# Mutations in a helical minibinder against a STAS domain protein

The starting design is a 64-residue minibinder that lays two helices against a STAS domain-containing protein from Acidobacteriota, covering a target helix and the strand near the target's N-terminus.

Target sequence: MPTQITQIDDASGAHTILRIAGSLTLADAELLACICTELQAQRDVHITLDLSDLNFLDSDSAAVLARLKQQHGIALEGVHLLVQQVIDQAEQGQD

Starting design: PTREEREAAYNRLQEHMEDLEPEIREAERRAGRSPEARRELRDLKERYRNYSRLQEAIGRRLAA

A model of the two together, with the target as the first chain:
Amino acid sequence: MPTQITQIDDASGAHTILRIAGSLTLADAELLACICTELQAQRDVHITLDLSDLNFLDSDSAAVLARLKQQHGIALEGVHLLVQQVIDQAEQGQD
Amino acid sequence: PTREEREAAYNRLQEHMEDLEPEIREAERRAGRSPEARRELRDLKERYRNYSRLQEAIGRRLAA
């Protein structure tokens, strides 16, 4: 299933949820990173990535998500156990 | 992000939107006879609009 990205803003515009579904490959992970940084550049917003419907995450994509979390203050929520393990590996700098 | 990364993101959103177009046309053909196709059509159009809004946001940076 291809990556689906849905943007959900709160009424004030101070908090945005990006809901990610399907399979996340590098091309779509880099798209997501660009979206996050462009939204943050346009306004003072807190971004949460909702990964509860994510079925697949490769190691390159996990590295992108780890960078977003560590360097851009992006919150990751809804992470299934197996997906969390891949993200944790990427945060440790291991491929 | 770099200009190259913005261009790649813009193009990737265009690919997603283009992939949705035949699904939307198929759902439109079936919507008159199928409540399921009408729900699918609403969902597909909402996804298309969402991708279009994100693409516009990135496009404003490319035009600067």

All structures and binding outcomes here are computational estimates, and none has been measured.

On the binder's first helix, A9 rests on target C34, R12 and L13 lie against target L31, and R12 and H16 engage target D28. On the second, R47 meets target Q4, N50 and Y51 hydrogen-bond to the strand's backbone, and L54 covers target I35. Binder R6 and R61 form salt bridges with target E38, while P1 touches target C34 and T37. Each step mutates the reference, the best design so far, and is compared with it.

Step 1. H16→N is predicted to weaken binding greatly. H16 lies against target T3 and hydrogen-bonds to target D28, whereas the variant has no reliable bound pose. Asparagine can also form hydrogen bonds, but it may be too small to span these residues. The starting design remains the reference.

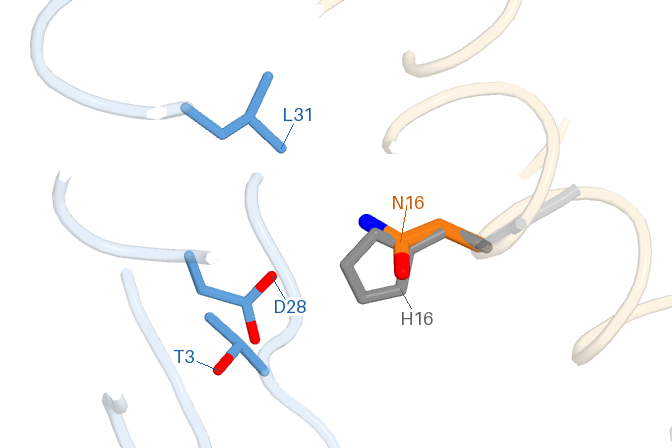
H16→N near target T3, D28 and L31, with the old side chain in gray, the new one in orange and target residues in blue. Dashes in these pictures mark polar contacts in a single prediction; the description keeps to bonds found in a majority of the models.

Step 2. R60→N ranks about level with the reference and is not kept. R60 only grazes target Q42, and asparagine makes no lasting contact, which suggests that this position contributes little.

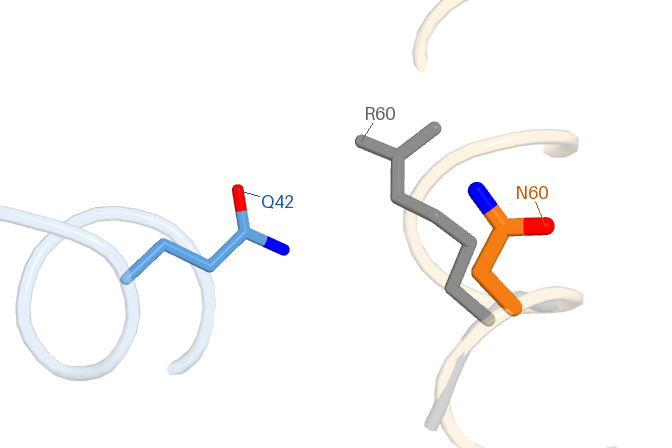
R60→N beside target Q42.

Step 3. With R12→V, predicted affinity falls sharply. R12 pairs its charge with target D28 and leans on target L31. Valine is short and uncharged, and losing the salt bridge and that reach probably explains why the variant cannot be placed with confidence. R12 stays.

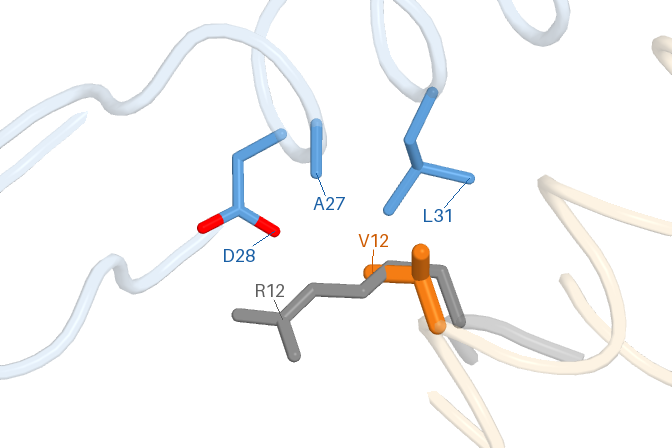
R12→V with target A27, D28 and L31.

Step 4. N50→H + R61→K outperforms the reference in silico. H50 preserves the hydrogen bond to the backbone of target I5, adds one to target Q7, and lays its ring along target I5, T6 and Q7. K61 keeps the salt bridge to target E38 without arginine's packing, and binder R47 gains a hydrogen bond to target Q4. Fuller coverage of the strand is a plausible cause, though neither mutation is tested alone. Both enter the new reference.

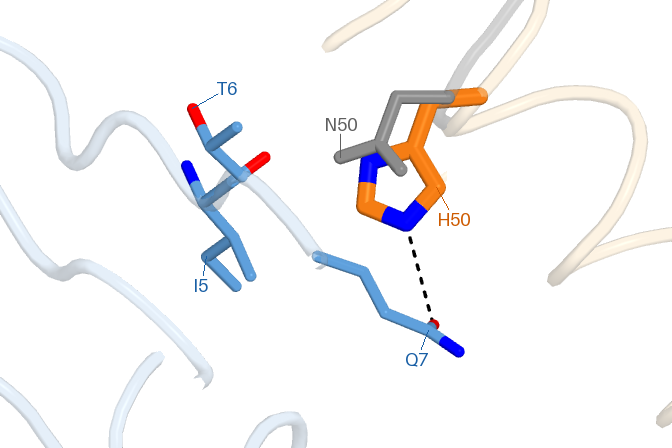
N50→H alongside target I5, T6 and Q7.

Step 5. H16→N, repeated on the new reference, again ranks far worse and is discarded. Without the histidine's contacts to target T3 and D28, no dependable pose emerges. The added strand contacts apparently cannot compensate.

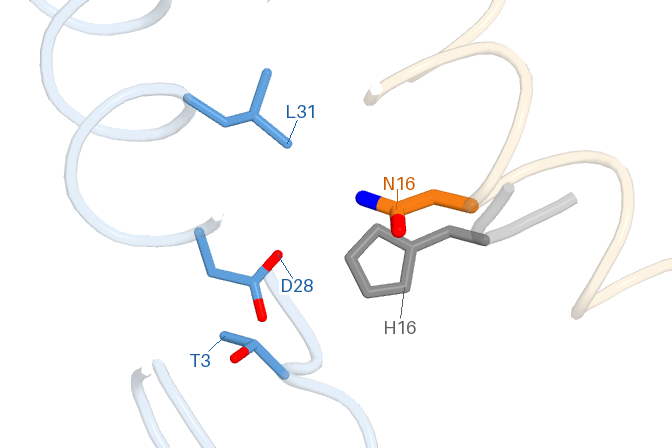
H16→N with target T3, D28 and L31.

Step 6. R12→K + A57→G is far inferior by the score. K12 retains the salt bridge to target D28 and the contact with L31, and adds target A27, while G57 gives up a faint touch on target Q42. Elsewhere, binder P1 leaves target C34 and binder H50 detaches from target I5. Glycine may loosen the second helix, or lysine may hold the acid in a different geometry. The effects cannot be separated, and neither mutation is kept.

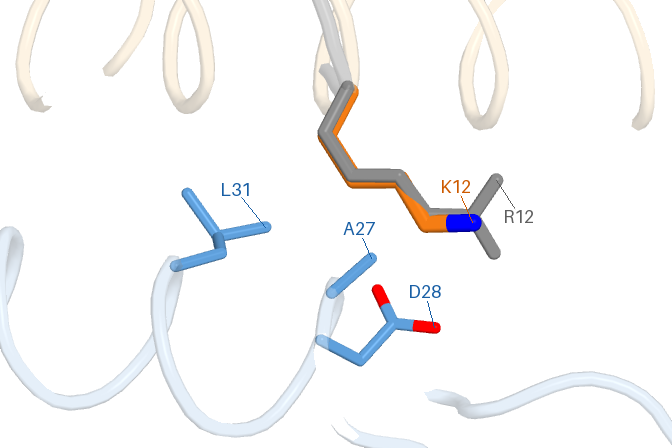
R12→K facing target A27, D28 and L31.

Step 7. R6→H + A9→W is predicted to weaken binding severely. In the reference, R6 pairs with target E38 and A9 sits against target C34; the variant finds no convincing pose. Tryptophan may be too large for alanine's space, although removing the arginine could also matter. The reference stands.

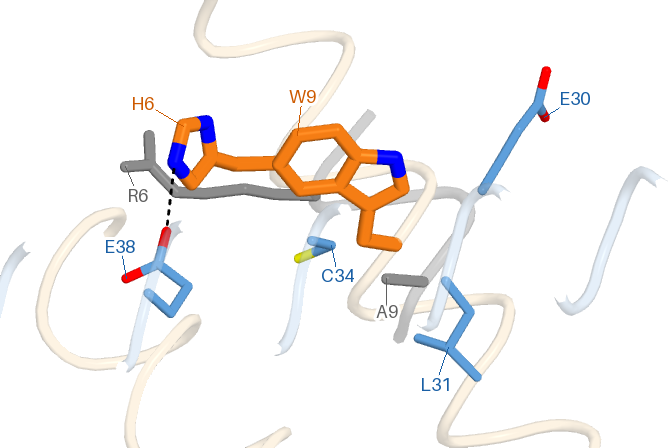
R6→H + A9→W near target E30, L31, C34 and E38.

Step 8. E5→L + L54→Q ranks worse and is set aside. Binder position 5 stays marginal, brushing target E30 instead of C34. Q54 still meets target I35 and adds a hydrogen bond to target Q7. Binder A9 gains target L31, but binder P1 loses target C34 and H50 loses target I5. The new hydrogen bond does not offset the pair's cost, which may include placing a polar amide against a hydrophobic side chain.

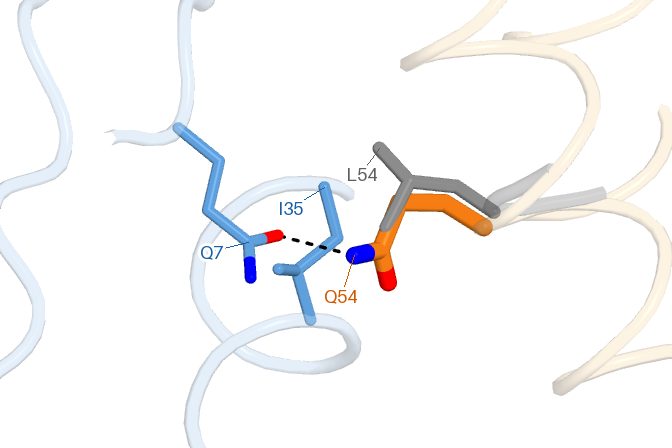
L54→Q with target Q7 and I35.

Step 9. P1→M raises predicted affinity and becomes part of the reference. Methionine touches target C34 and T37, just as proline does, and binder I58 now also reaches target C34. A flexible nonpolar side chain may let this end of the binder settle more closely on the target helix.

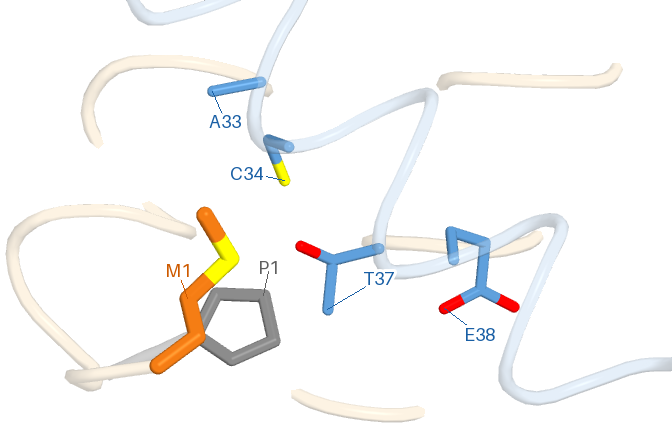
P1→M near target A33, C34, T37 and E38.

Step 10. Y51→V + I58→M underperforms by a wide margin in silico. Y51 both rests on target I5 and hydrogen-bonds to its backbone, while I58 contacts target C34. The variant cannot be positioned reliably and is dropped. Valine lacks tyrosine's reach and hydroxyl, but methionine may share responsibility.

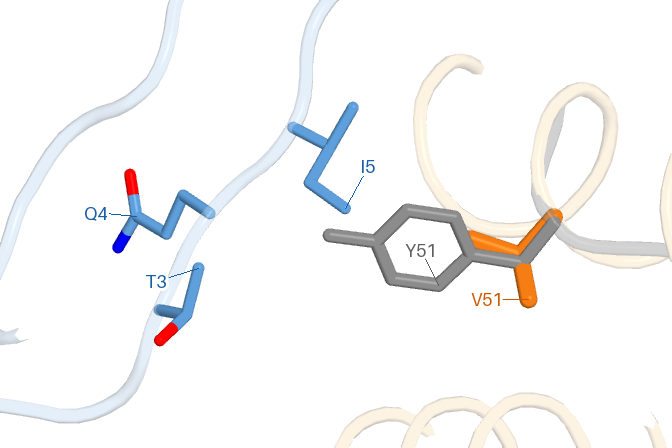
Y51→V, overlaid on the reference pose, with target T3, Q4 and I5.

Step 11. Y51→F ranks far worse. The ring still lies on target I5, but the backbone hydrogen bond is gone, and binder H50 no longer packs against target I5 and T6. Since only the hydroxyl is removed, its bond to the strand appears to be an important anchor. Y51 is retained.

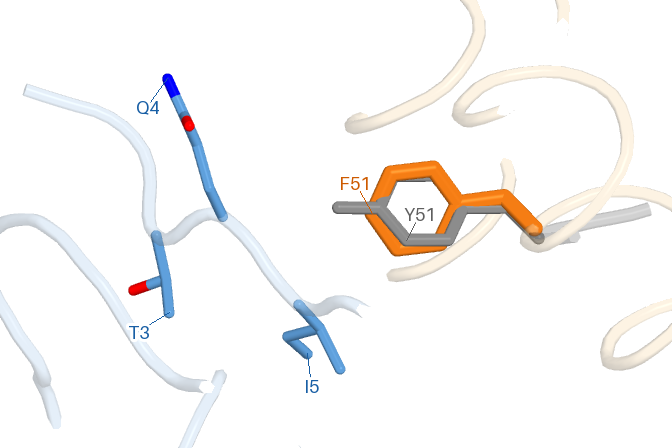
Y51→F beside target T3, Q4 and I5.

Step 12. For A9→F + L13→Y, predicted affinity falls steeply. A9 and L13 both sit against target L31, with A9 also on target C34, and the aromatic pair yields no trustworthy pose. Crowding of a close-fitting hydrophobic patch is a likely reason, though either ring could be responsible. Neither is carried forward.

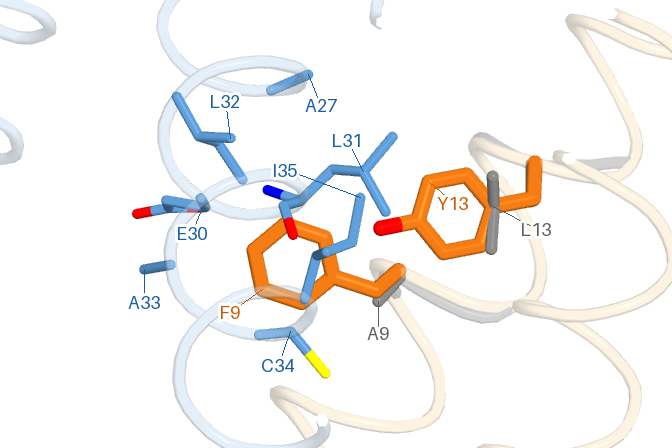
A9→F + L13→Y, overlaid on the reference pose, near target residues including L31, C34 and I35.

Step 13. L54→Y is superior by the score and gives the new reference. Tyrosine maintains leucine's contact with target I35, and both lies against and hydrogen-bonds to target Q7. Binder R47 gains target I5, and binder I58 gains target E38. Binder H50 gives up its Q7 hydrogen bond and its packing on target I5 and T6, so those contacts seem dispensable here. Glutamine also bonds to Q7 in step 8, suggesting that tyrosine's advantage lies in combining a polar tip with a broad nonpolar ring, although E5→L clouds that comparison.

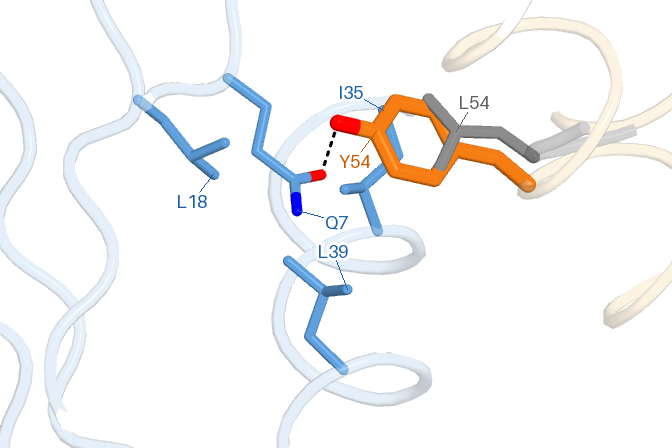
L54→Y among target Q7, L18, I35 and L39.

Step 14. I58→K is predicted to weaken binding drastically. I58 fits against target C34 and E38, and the lysine variant has no well-defined pose. Despite the nearby acid, the site seems to need compact nonpolar packing more than a positive charge. I58 stays.

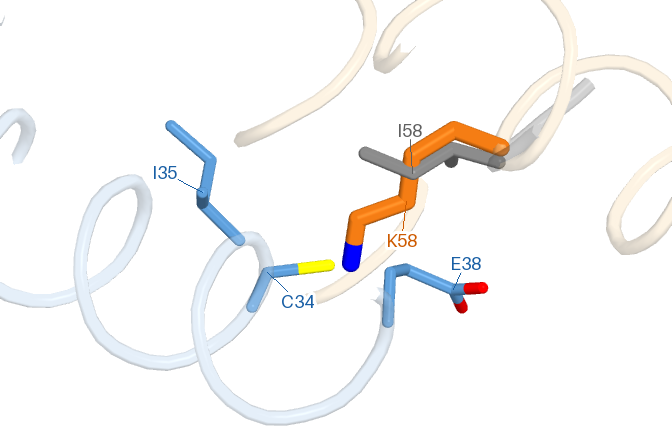
I58→K, overlaid on the reference pose, with target C34, I35 and E38.

Step 15. R6→W leaves predicted affinity essentially unchanged. By now R6 only skims target C34 and E38. Tryptophan settles on target C34 and T37 and binder A57 gains target E38, but binder I58 loses both of its partners. The gains and losses may cancel, and the reference is unaltered.

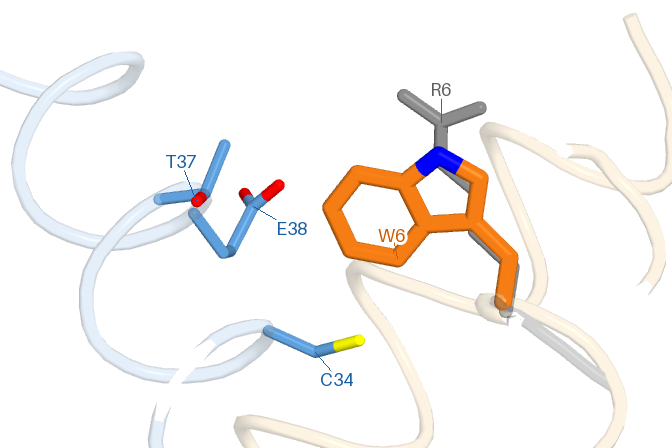
R6→W near target C34, T37 and E38.

Step 16. M1→Y ranks far worse and is rejected. In the reference, M1 touches target C34, whereas tyrosine spreads over target A33, C34 and T37. These broader contacts do not explain the decline.

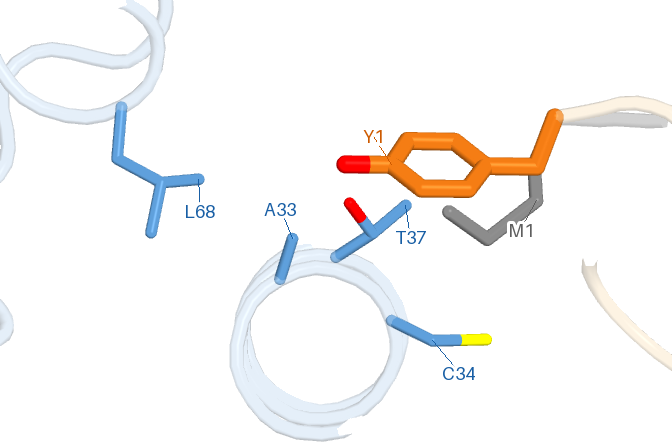
M1→Y with target A33, C34, T37 and L68.

Step 17. H50→R + I58→R underperforms heavily in silico and is not adopted. H50 rests on target Q7 and I58 on target C34 and E38, but the variant has no credible placement. This agrees with the apparent intolerance of positive charge at position 58 in step 14, though R50 may contribute.

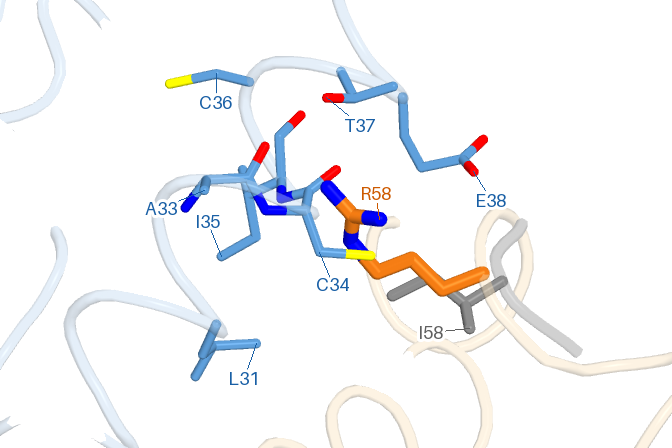
I58→R, overlaid on the reference pose, near target residues including C34, I35 and E38.

Step 18. R47→H is inferior by the score. Histidine still touches target Q4 but loses arginine's hydrogen bond to it, and neither H47 nor binder Y51 now packs against target I5. Arginine's length probably helps it reach along the strand, and R47 remains.

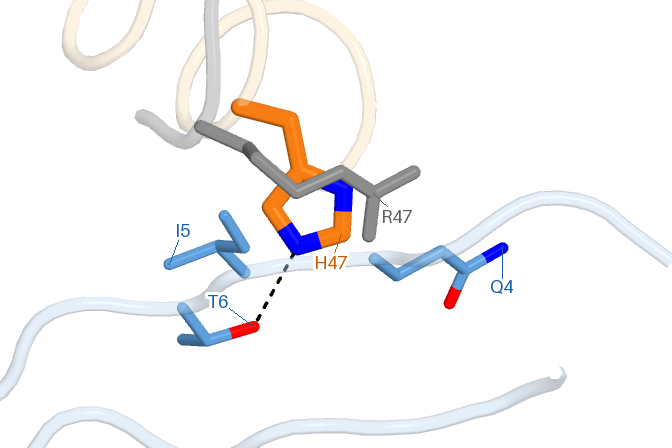
R47→H alongside target Q4, I5 and T6.

The best design is the reference from step 13, which carries P1→M + N50→H + L54→Y + R61→K. It ranks far better than the starting design, and its interface is predicted with confidence.

Final design: MTREEREAAYNRLQEHMEDLEPEIREAERRAGRSPEARRELRDLKERYRHYSRYQEAIGRKLAA

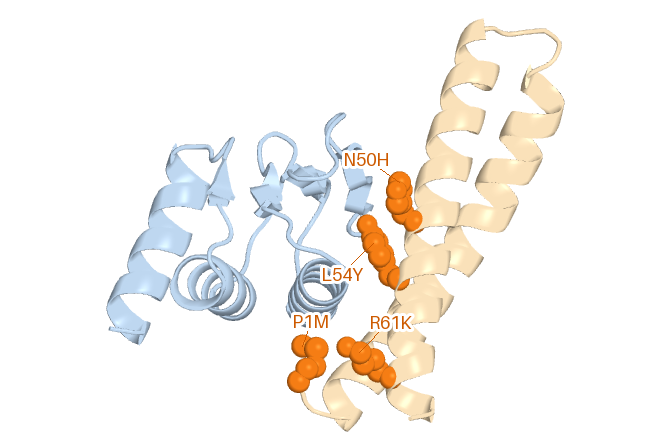
The final complex, with the target in pale blue, the binder in pale orange and side chains that differ from the start as orange spheres.

Against this target, the predictions favor a binder that combines hydrogen bonds to the strand with close nonpolar packing on the helix. Along the strand, they favor tyrosine at binder position 51 for the backbone of target I5, another at 54 to span target Q7 and I35, and a long hydrogen-bond donor, arginine, at 47 for target Q4. Binder H50 beside target Q7 and K61 opposite target E38 are supported as a pair. Around target L31 and C34, the preferred binder residues are a small A9 and aliphatic M1, L13 and I58, while target D28 is best served by binder R12 and H16. Binder positions 6 and 60 each tolerate a replacement without benefit.

The predictions disfavor shortening binder residues 12, 16 or 47, removing the hydroxyl at 51, and placing positive charge at 58 or tyrosine at 1. Large rings at 9 and 13 also look unfavorable, although that evidence comes only from paired mutations.